# Design review: an antibody Fv against CueR

## The starting design

The starting design was an antibody Fv seated across a helix and the neighbouring strands of CueR, an HTH-type transcriptional regulator from Pseudomonadota. All structures and binding outcomes here were computed, not measured.

Target sequence: MNISEVAKVTDLSVKTIRYYEEIGLVTPHRSSNGYRSFDKRETHKLQFLASARALGFSIENCRSLLALWVDRSRASADVKQIAQDHLTEIEEKIISLRDMQMTLQNLVRACAGDARPDCPILQGLSK

Starting design: VH: QVQLVQSGAEVKKPGASVKVSCKASGYTSTNNNINWVRQAPGQGLEWMGWINLFDGTADYAQKVQGRVTMTADTSTSTAYMDLRSLRSDDTAVYYCARPGSEESAGGLAVWGQGTTVTVSS VL: DIVMTQTPLSLSVTPGQPASISCKSSQSLVDSEGDNLLYWYLQKPGQPPQLLIYEASNRFSGVPDRFSGSGSGTDFTLKISRVEAEDVGIYYCMQSFSLERTFGQGTKVEIK

This is the structural model for those sequences.
Amino acid sequence: MNISEVAKVTDLSVKTIRYYEEIGLVTPHRSSNGYRSFDKRETHKLQFLASARALGFSIENCRSLLALWVDRSRASADVKQIAQDHLTEIEEKIISLRDMQMTLQNLVRACAGDARPDCPILQGLSK
Amino acid sequence: QVQLVQSGAEVKKPGASVKVSCKASGYTSTNNNINWVRQAPGQGLEWMGWINLFDGTADYAQKVQGRVTMTADTSTSTAYMDLRSLRSDDTAVYYCARPGSEESAGGLAVWGQGTTVTVSS
Amino acid sequence: DIVMTQTPLSLSVTPGQPASISCKSSQSLVDSEGDNLLYWYLQKPGQPPQLLIYEASNRFSGVPDRFSGSGSGTDFTLKISRVEAEDVGIYYCMQSFSLERTFGQGTKVEIK
Repeated sequence: MNISEVAKVTDLSVKTIRYYEEIGLVTPHRSSNGYRSFDKRETHKLQFLASARALGFSIENCRSLLALWVDRSRASADVKQIAQDHLTEIEEKIISLRDMQMTLQNLVRACAGDARPDCPILQGLSK
Repeated sequence: QVQLVQSGAEVKKPGASVKVSCKASGYTSTNNNINWVRQAPGQGLEWMGWINLFDGTADYAQKVQGRVTMTADTSTSTAYMDLRSLRSDDTAVYYCARPGSEESAGGLAVWGQGTTVTVSS
Repeated sequence: DIVMTQTPLSLSVTPGQPASISCKSSQSLVDSEGDNLLYWYLQKPGQPPQLLIYEASNRFSGVPDRFSGSGSGTDFTLKISRVEAEDVGIYYCMQSFSLERTFGQGTKVEIK
């Protein structure tokens, strides 16, 4: 597949795919005209990377997961640890987002029910 | 901050070979493709190829295909460029370079200090 | 190979005056998403090259705003609005549209 076709299949931008090549996550083949050509293996790596990035894994975690995915003899426990660490980060983000949601709900309620001329939402965001 | 530190200058005779090293040092958690670019005295820049530091896969410029081998030691984050059957027109400064962030992708944001290789009889 | 042609090859500038460097490619450098894969470098005397402009028009981090890039397709320009003594060196354009990168011949900028 050329880079444009791979971008469509993976739902990654062409720029992101070129970046992944340059940081060594994927290695396309060179066609006779110097164009990038991605075989099944490299396309599967890009699909894996797209999925992992969508779950919020960092580039560093993606390198580790990709390495473990290739080396099936040692994948299971190390993959589990990386995923568990990431779940903890996700849980912290969920708590933070819930706090943000409650703060905004309170600001919206104060603005809608308050006789004041100012909007508390803008004041709260400016802090 | 990532730095690229190269091996010292080399003086070689025609027909010999030379191996230049490039070590990624400083703060880094990523293995990038290391590009090799050379510059003959008074001349412009010529891209020679690149090596994937993670898996050792290399791709070479057509002009140097067959005379160059690029290798990597992933445990030390070191890339190597081995140029064989040296000729006097291989006299140049040899740079290693890598990309920066995704935003500037395609560009070579970090450069080694250069390694002077002199080929003379 | 994509051939990159720079003009002029040498430029002598009075300090504080503008400078302009042209780079032409043998084929379009625009990818399927509209980005121009053209890059500008400065090589100061005795130093390795340093990245100035990425994707034709974007200044790299730490590059002064007197440097600007423009152009699209096959025709690109680097401009220095007010040349300073520290801007002396050789300027190169580079394409990364193909896997095999190629550079222009370089443009030497000197102070008069």

Numbering is sequential along each chain, with no antibody scheme applied. Binder residues are marked VH or VL, and unmarked residues belong to CueR.

CueR's E22 lay at the centre, forming a salt bridge with VL R101 and hydrogen bonds with the backbones of VH N33 and VH G106. Along the same helix, CDR-H3 covered T16 and Y19, while VL E55 paired with K15 and VL D31 with R18. On the strands, R30 formed salt bridges with VH D59 and VL E100. At another edge, CDR-H1 reached R63 and CDR-H2 reached A67.

Each step was built on and compared with the reference, meaning the best design up to that point.

## The CDR3 loops and the central helix

Step 1 was VL R101N, which the model suggested left affinity for CueR far lower than before. This CDR-L3 arginine had paired with E22 while lying near the like-charged R36. Asparagine is shorter and neutral, and the variant could not be placed reliably on the target. Losing the attraction to E22 probably outweighed any relief from repulsion.

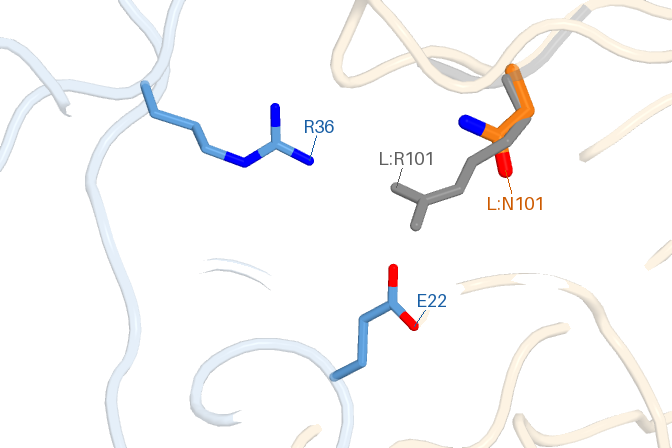
VL R101N laid onto the reference pose near E22 and R36, with the old side chain gray, the new one orange and target residues blue. Dashes in these pictures mark polar contacts in a single prediction; the text goes by what most predictions agree on, which may be fewer bonds.

Step 2 was VH A105V + G106A, and our model estimated that it diminished binding. In CDR-H3, VH A105 had rested against Y19, and the backbone of VH G106 had hydrogen-bonded to E22. No dependable pose emerged. The added bulk may have crowded the helix, or the loop may have needed glycine's backbone freedom, but neither substitution was tested alone.

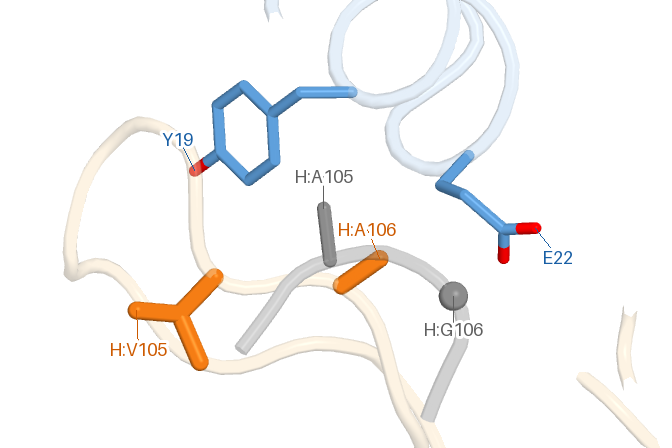
VH A105V + G106A beside CueR's Y19 and E22.

Step 3, VH E102D, lowered affinity in silico. The glutamate had hydrogen-bonded to T16 and lain against Y19, whereas the variant's placement was uncertain. Aspartate keeps the charge but is one methylene shorter, so reach and packing seemed to matter here beyond charge alone.

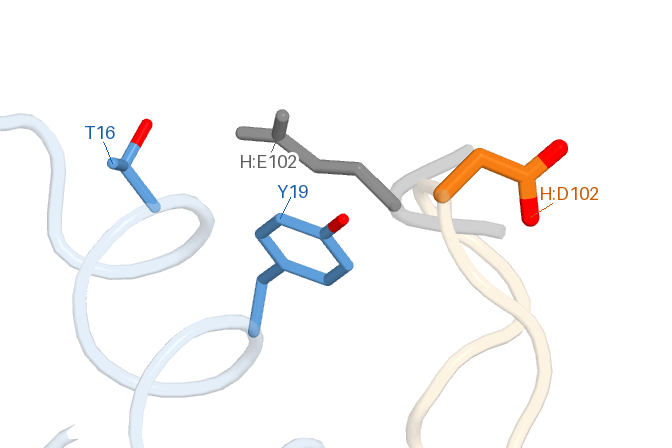
VH E102D beside CueR's T16 and Y19.

## The helix and the edge near R63

Step 4 combined VH N33D + F54Y + G100E with VL S96R, and the model suggested that affinity fell steeply. VH N33 had hydrogen-bonded to the backbones of E21 and E22, and VH F54 had leaned on A67. VH G100 had only grazed Y19, as VL S96 had R36. No trustworthy complex was obtained. New acids near E21 and E22, or an arginine near R36, could have caused repulsion, but their effects could not be separated.

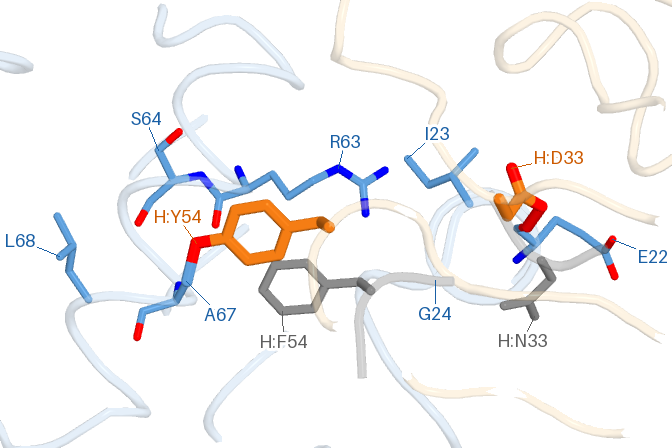
VH N33D + F54Y with target residues including E22, G24, R63 and A67.

Step 5 combined VH N31D + S101I + G106D with VL F97L, which our model estimated weakened binding. The old hydrogen bonds had all used the binder's backbone: VH N31 to R63, VH G106 to E22 and VL F97 to R36. VH S101 had merely brushed Y19. Replacing a glycine with an acid beside E22 was a plausible cause, though there was no reliable pose to support that reading.

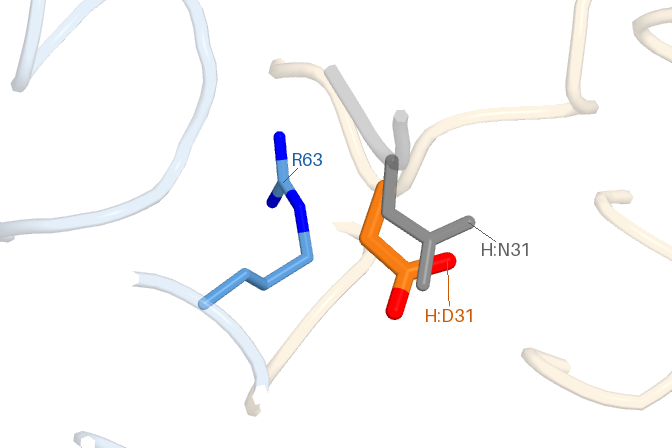
VH N31D beside CueR's R63.

Step 6, VH E102P, sharply lowered affinity in silico. Proline cannot reproduce glutamate's side-chain hydrogen bond to T16, and it restricts the backbone, which may have disturbed the loop lying over Y19. The variant had no well-defined binding mode. Together with step 3, this pointed to a need for a long, flexible polar side chain.

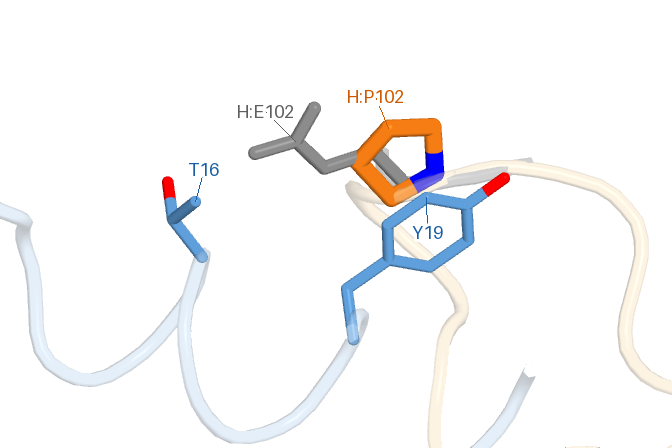
VH E102P beside CueR's T16 and Y19.

Step 7 was VH N32Q + T57I, and the model suggested that it left affinity about where it was. VH Q32 skimmed E22, I23 and R63 just as the asparagine had, and VH I57 sat against T27 like the threonine. Both changes appeared tolerated without adding anything, so the starting design remained the reference.

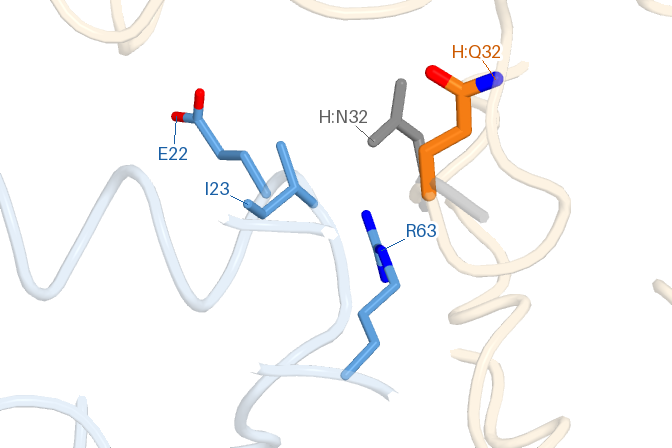
VH N32Q near CueR's E22, I23 and R63.

## The strands and the basic side of the helix

Step 8 was VL F97E, which our model estimated boosted binding, and it became the reference. The backbone of this CDR-L3 phenylalanine had hydrogen-bonded to R36, while the glutamate held no persistent target contact. The contacts therefore did not explain the gain. An acid may simply have suited the positive surroundings of R18, R30 and R36.

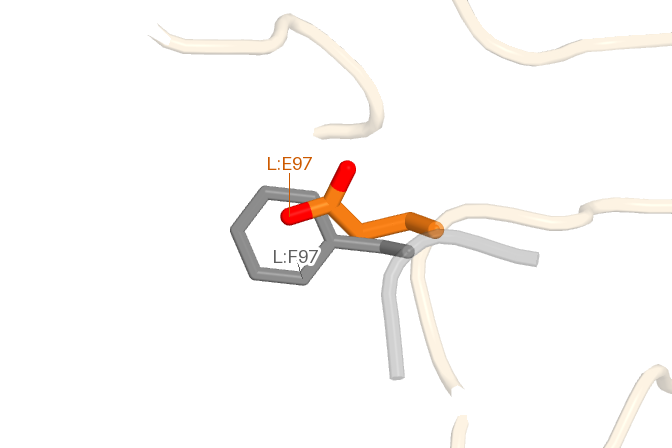
VL F97E, with no target residue close enough to be drawn.

Step 9, VH N32E + G100M + E102P + G106K, greatly reduced affinity in silico. In the new reference, VH N32 had touched I23, and VH E102 had engaged T16 and Y19. The backbones of VH G100 and VH G106 had bonded to Y19 and E22, respectively. The variant could not be positioned with confidence. The proline, already damaging alone, may have been enough, although replacing both glycines could also have distorted CDR-H3.

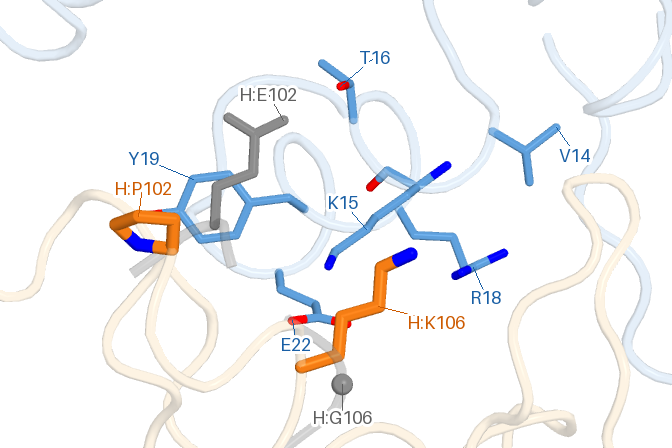
VH E102P + G106K laid onto the reference pose, with target residues including T16, R18, Y19 and E22.

Step 10 paired VH S101R with VL L37V, and the model suggested that affinity ended lower than before. The arginine lost the serine's faint contact with Y19, while the valine still lay against R18. Elsewhere, VH E102 lost its hold on T16, and VH W50 came away from E22. New links from VH D59 and VH Y60 to R30, and from VL Q27 to Y35, apparently did not compensate. The loss at T16 was consistent with the earlier sensitivity of VH E102.

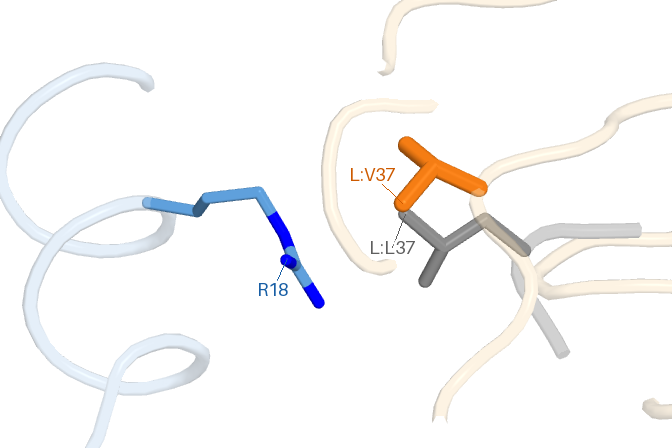
VL L37V beside CueR's R18.

Step 11 combined VH N31D + T57L + A105M with VL L99W, and our model estimated that it diminished binding severely. VH N31 had contacted R63, and VH T57 had lightly touched T27. VH A105 had been tucked against K15 and Y19, and VL L99 against R30. Methionine and tryptophan may have been too large for those last sites, but no credible pose was available to check this.

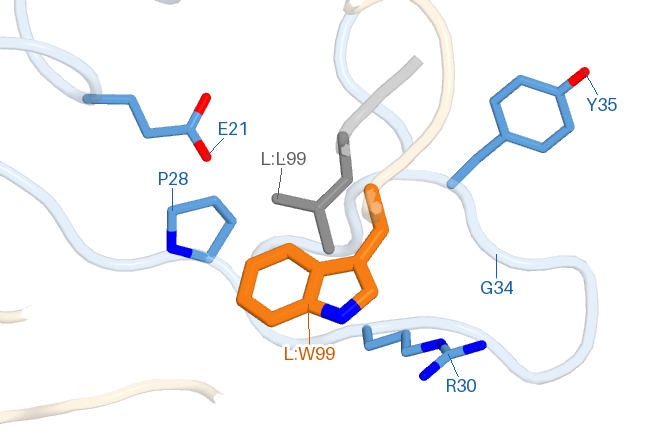
VL L99W among CueR's E21, P28, R30, G34 and Y35.

Step 12, VH N33S + E103K with VL D31N + R101N, cut affinity heavily in silico. The VL substitutions removed the charges that had paired with R18 and E22. VH E103, whose backbone had bonded to K15, took on the same charge as that lysine, and VH N33S shortened a side chain that had reached the backbone of E21. The complex was left uncertain. Given step 1, VL R101N could have accounted for much of the loss.

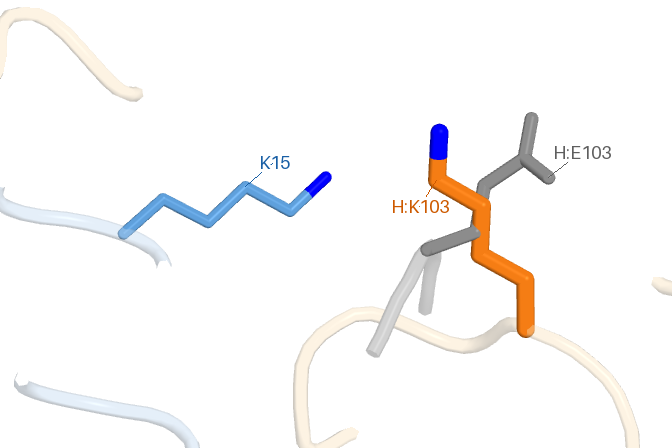
VH E103K laid onto the reference pose beside CueR's K15.

Step 13 combined VH F54Y + G107A with VL S98I + L99I. The model suggested that this left affinity higher than before, and the whole set joined VL F97E in the reference. Where VL S98 had only grazed R30, the isoleucine settled against G34 and Y35. VL I99 kept the leucine's contact with R30, added R36 and formed a backbone-to-backbone hydrogen bond with G34. The links from VH D59 and VH Y60 to R30, and from VL Q27 to Y35, appeared again. VL R101 no longer lay close to R30, while VH E102 lost its packing against T16.

VH Y54 touched A67 less than the phenylalanine had, and VH A107, like the glycine, made no lasting contact. A closer fit of CDR-L3 to the strands was therefore the likeliest explanation, although no substitution was isolated.

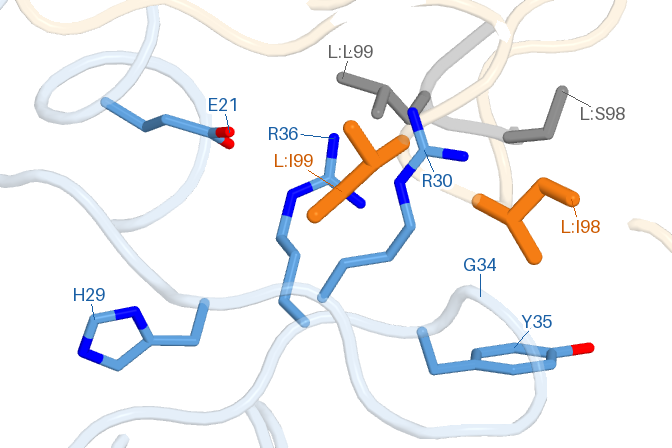
VL S98I + L99I with target residues including R30, G34, Y35 and R36.

## The edges at I23, R63 and V14

Step 14 was VH N31I + N32H, which our model estimated strengthened binding, and both substitutions were carried forward. VH I31 gave up the backbone hydrogen bond to R63 and only brushed I23, while VH H32 kept the asparagine's packing against I23. The new contacts arose nearby: VH T30 met I23, and VH Y54 hydrogen-bonded to R63. VH A105 lost contact with K15. The benefit may thus have come from a resettling of CDR-H1 and CDR-H2 more than from the new side chains' own contacts.

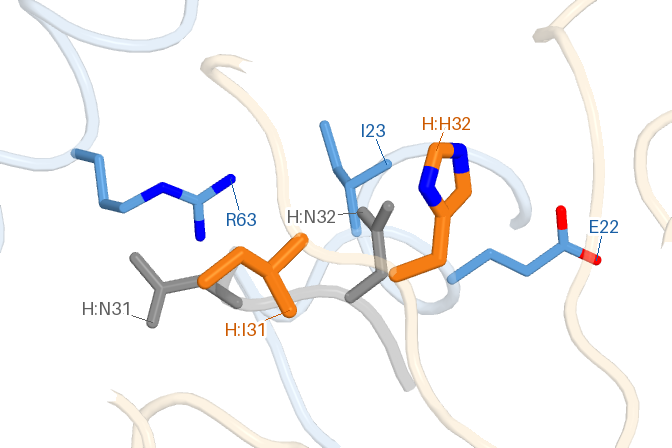
VH N31I + N32H near CueR's E22, I23 and R63.

Step 15, VH Y54R + D59G + P99A with VL E33R, left affinity far lower in silico. VH R54 put a positive charge beside R63 in place of a hydrogen bond, and VH G59 lost the salt bridge to R30. VL R33 still touched V14 but lost the hydrogen bond to its backbone and the contact with S13. VH A99 stayed against E22. Elsewhere, VH W50 shifted from E21 to T27, VH T30 lost its bond to E60, and VH N52 no longer packed against G24. A poorer charge match with the target's arginines probably contributed.

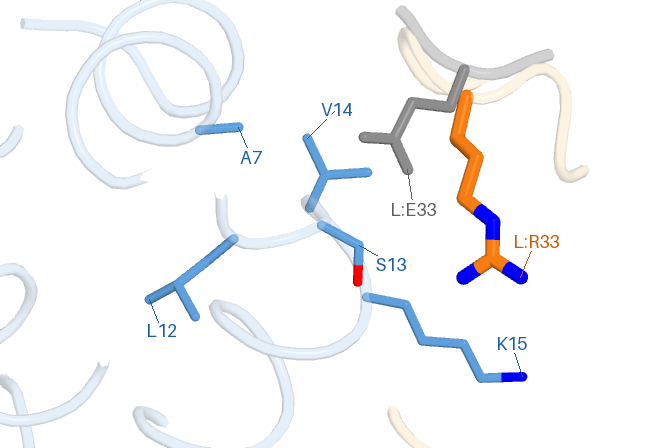
VL E33R among CueR's A7, L12, S13, V14 and K15.

## The whole interface

The best design was the reference from step 14, carrying VH N31I + N32H + F54Y + G107A and VL F97E + S98I + L99I. It was predicted to bind far better than the start, with moderate confidence in the modelled interface.

Final design: VH: QVQLVQSGAEVKKPGASVKVSCKASGYTSTIHNINWVRQAPGQGLEWMGWINLYDGTADYAQKVQGRVTMTADTSTSTAYMDLRSLRSDDTAVYYCARPGSEESAGALAVWGQGTTVTVSS VL: DIVMTQTPLSLSVTPGQPASISCKSSQSLVDSEGDNLLYWYLQKPGQPPQLLIYEASNRFSGVPDRFSGSGSGTDFTLKISRVEAEDVGIYYCMQSEIIERTFGQGTKVEIK

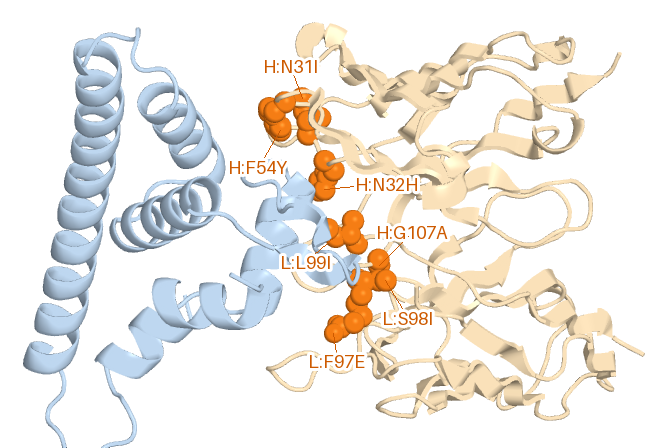
The final complex, with CueR pale blue, the Fv pale orange and the side chains that differ from the start as orange spheres.

On the central helix, the predictions favored glutamate at VH 102 to reach T16 and Y19, and arginine over asparagine at VL 101. Single substitutions supported both preferences, although the arginine's salt bridge to E22 was absent from the final model, leaving its role uncertain. Evidence from combined changes also favored keeping VH N33 against the E21–E22 backbone and small residues at VH 100, 105 and 106.

Around that core, the predictions favored acids facing CueR's basic residues: VL E55 at K15, VL D31 at R18, and VH D59 and VL E100 at R30. Glutamate was preferred to phenylalanine at VL 97, where it finally lay against Y35 with a backbone bond to R36. Isoleucines at VL 98 and 99 suited the strands, while CDR-H1 packed against I23 and a tyrosine at VH 54 offered R63 a hydrogen bond.

The predictions argued most directly against shortening or stiffening VH E102 and against replacing VL R101 with a short neutral residue. Less directly, they argued against bulk where CDR-H3 met the helix, tryptophan at VL 99, and like charges facing K15, E22 or R63.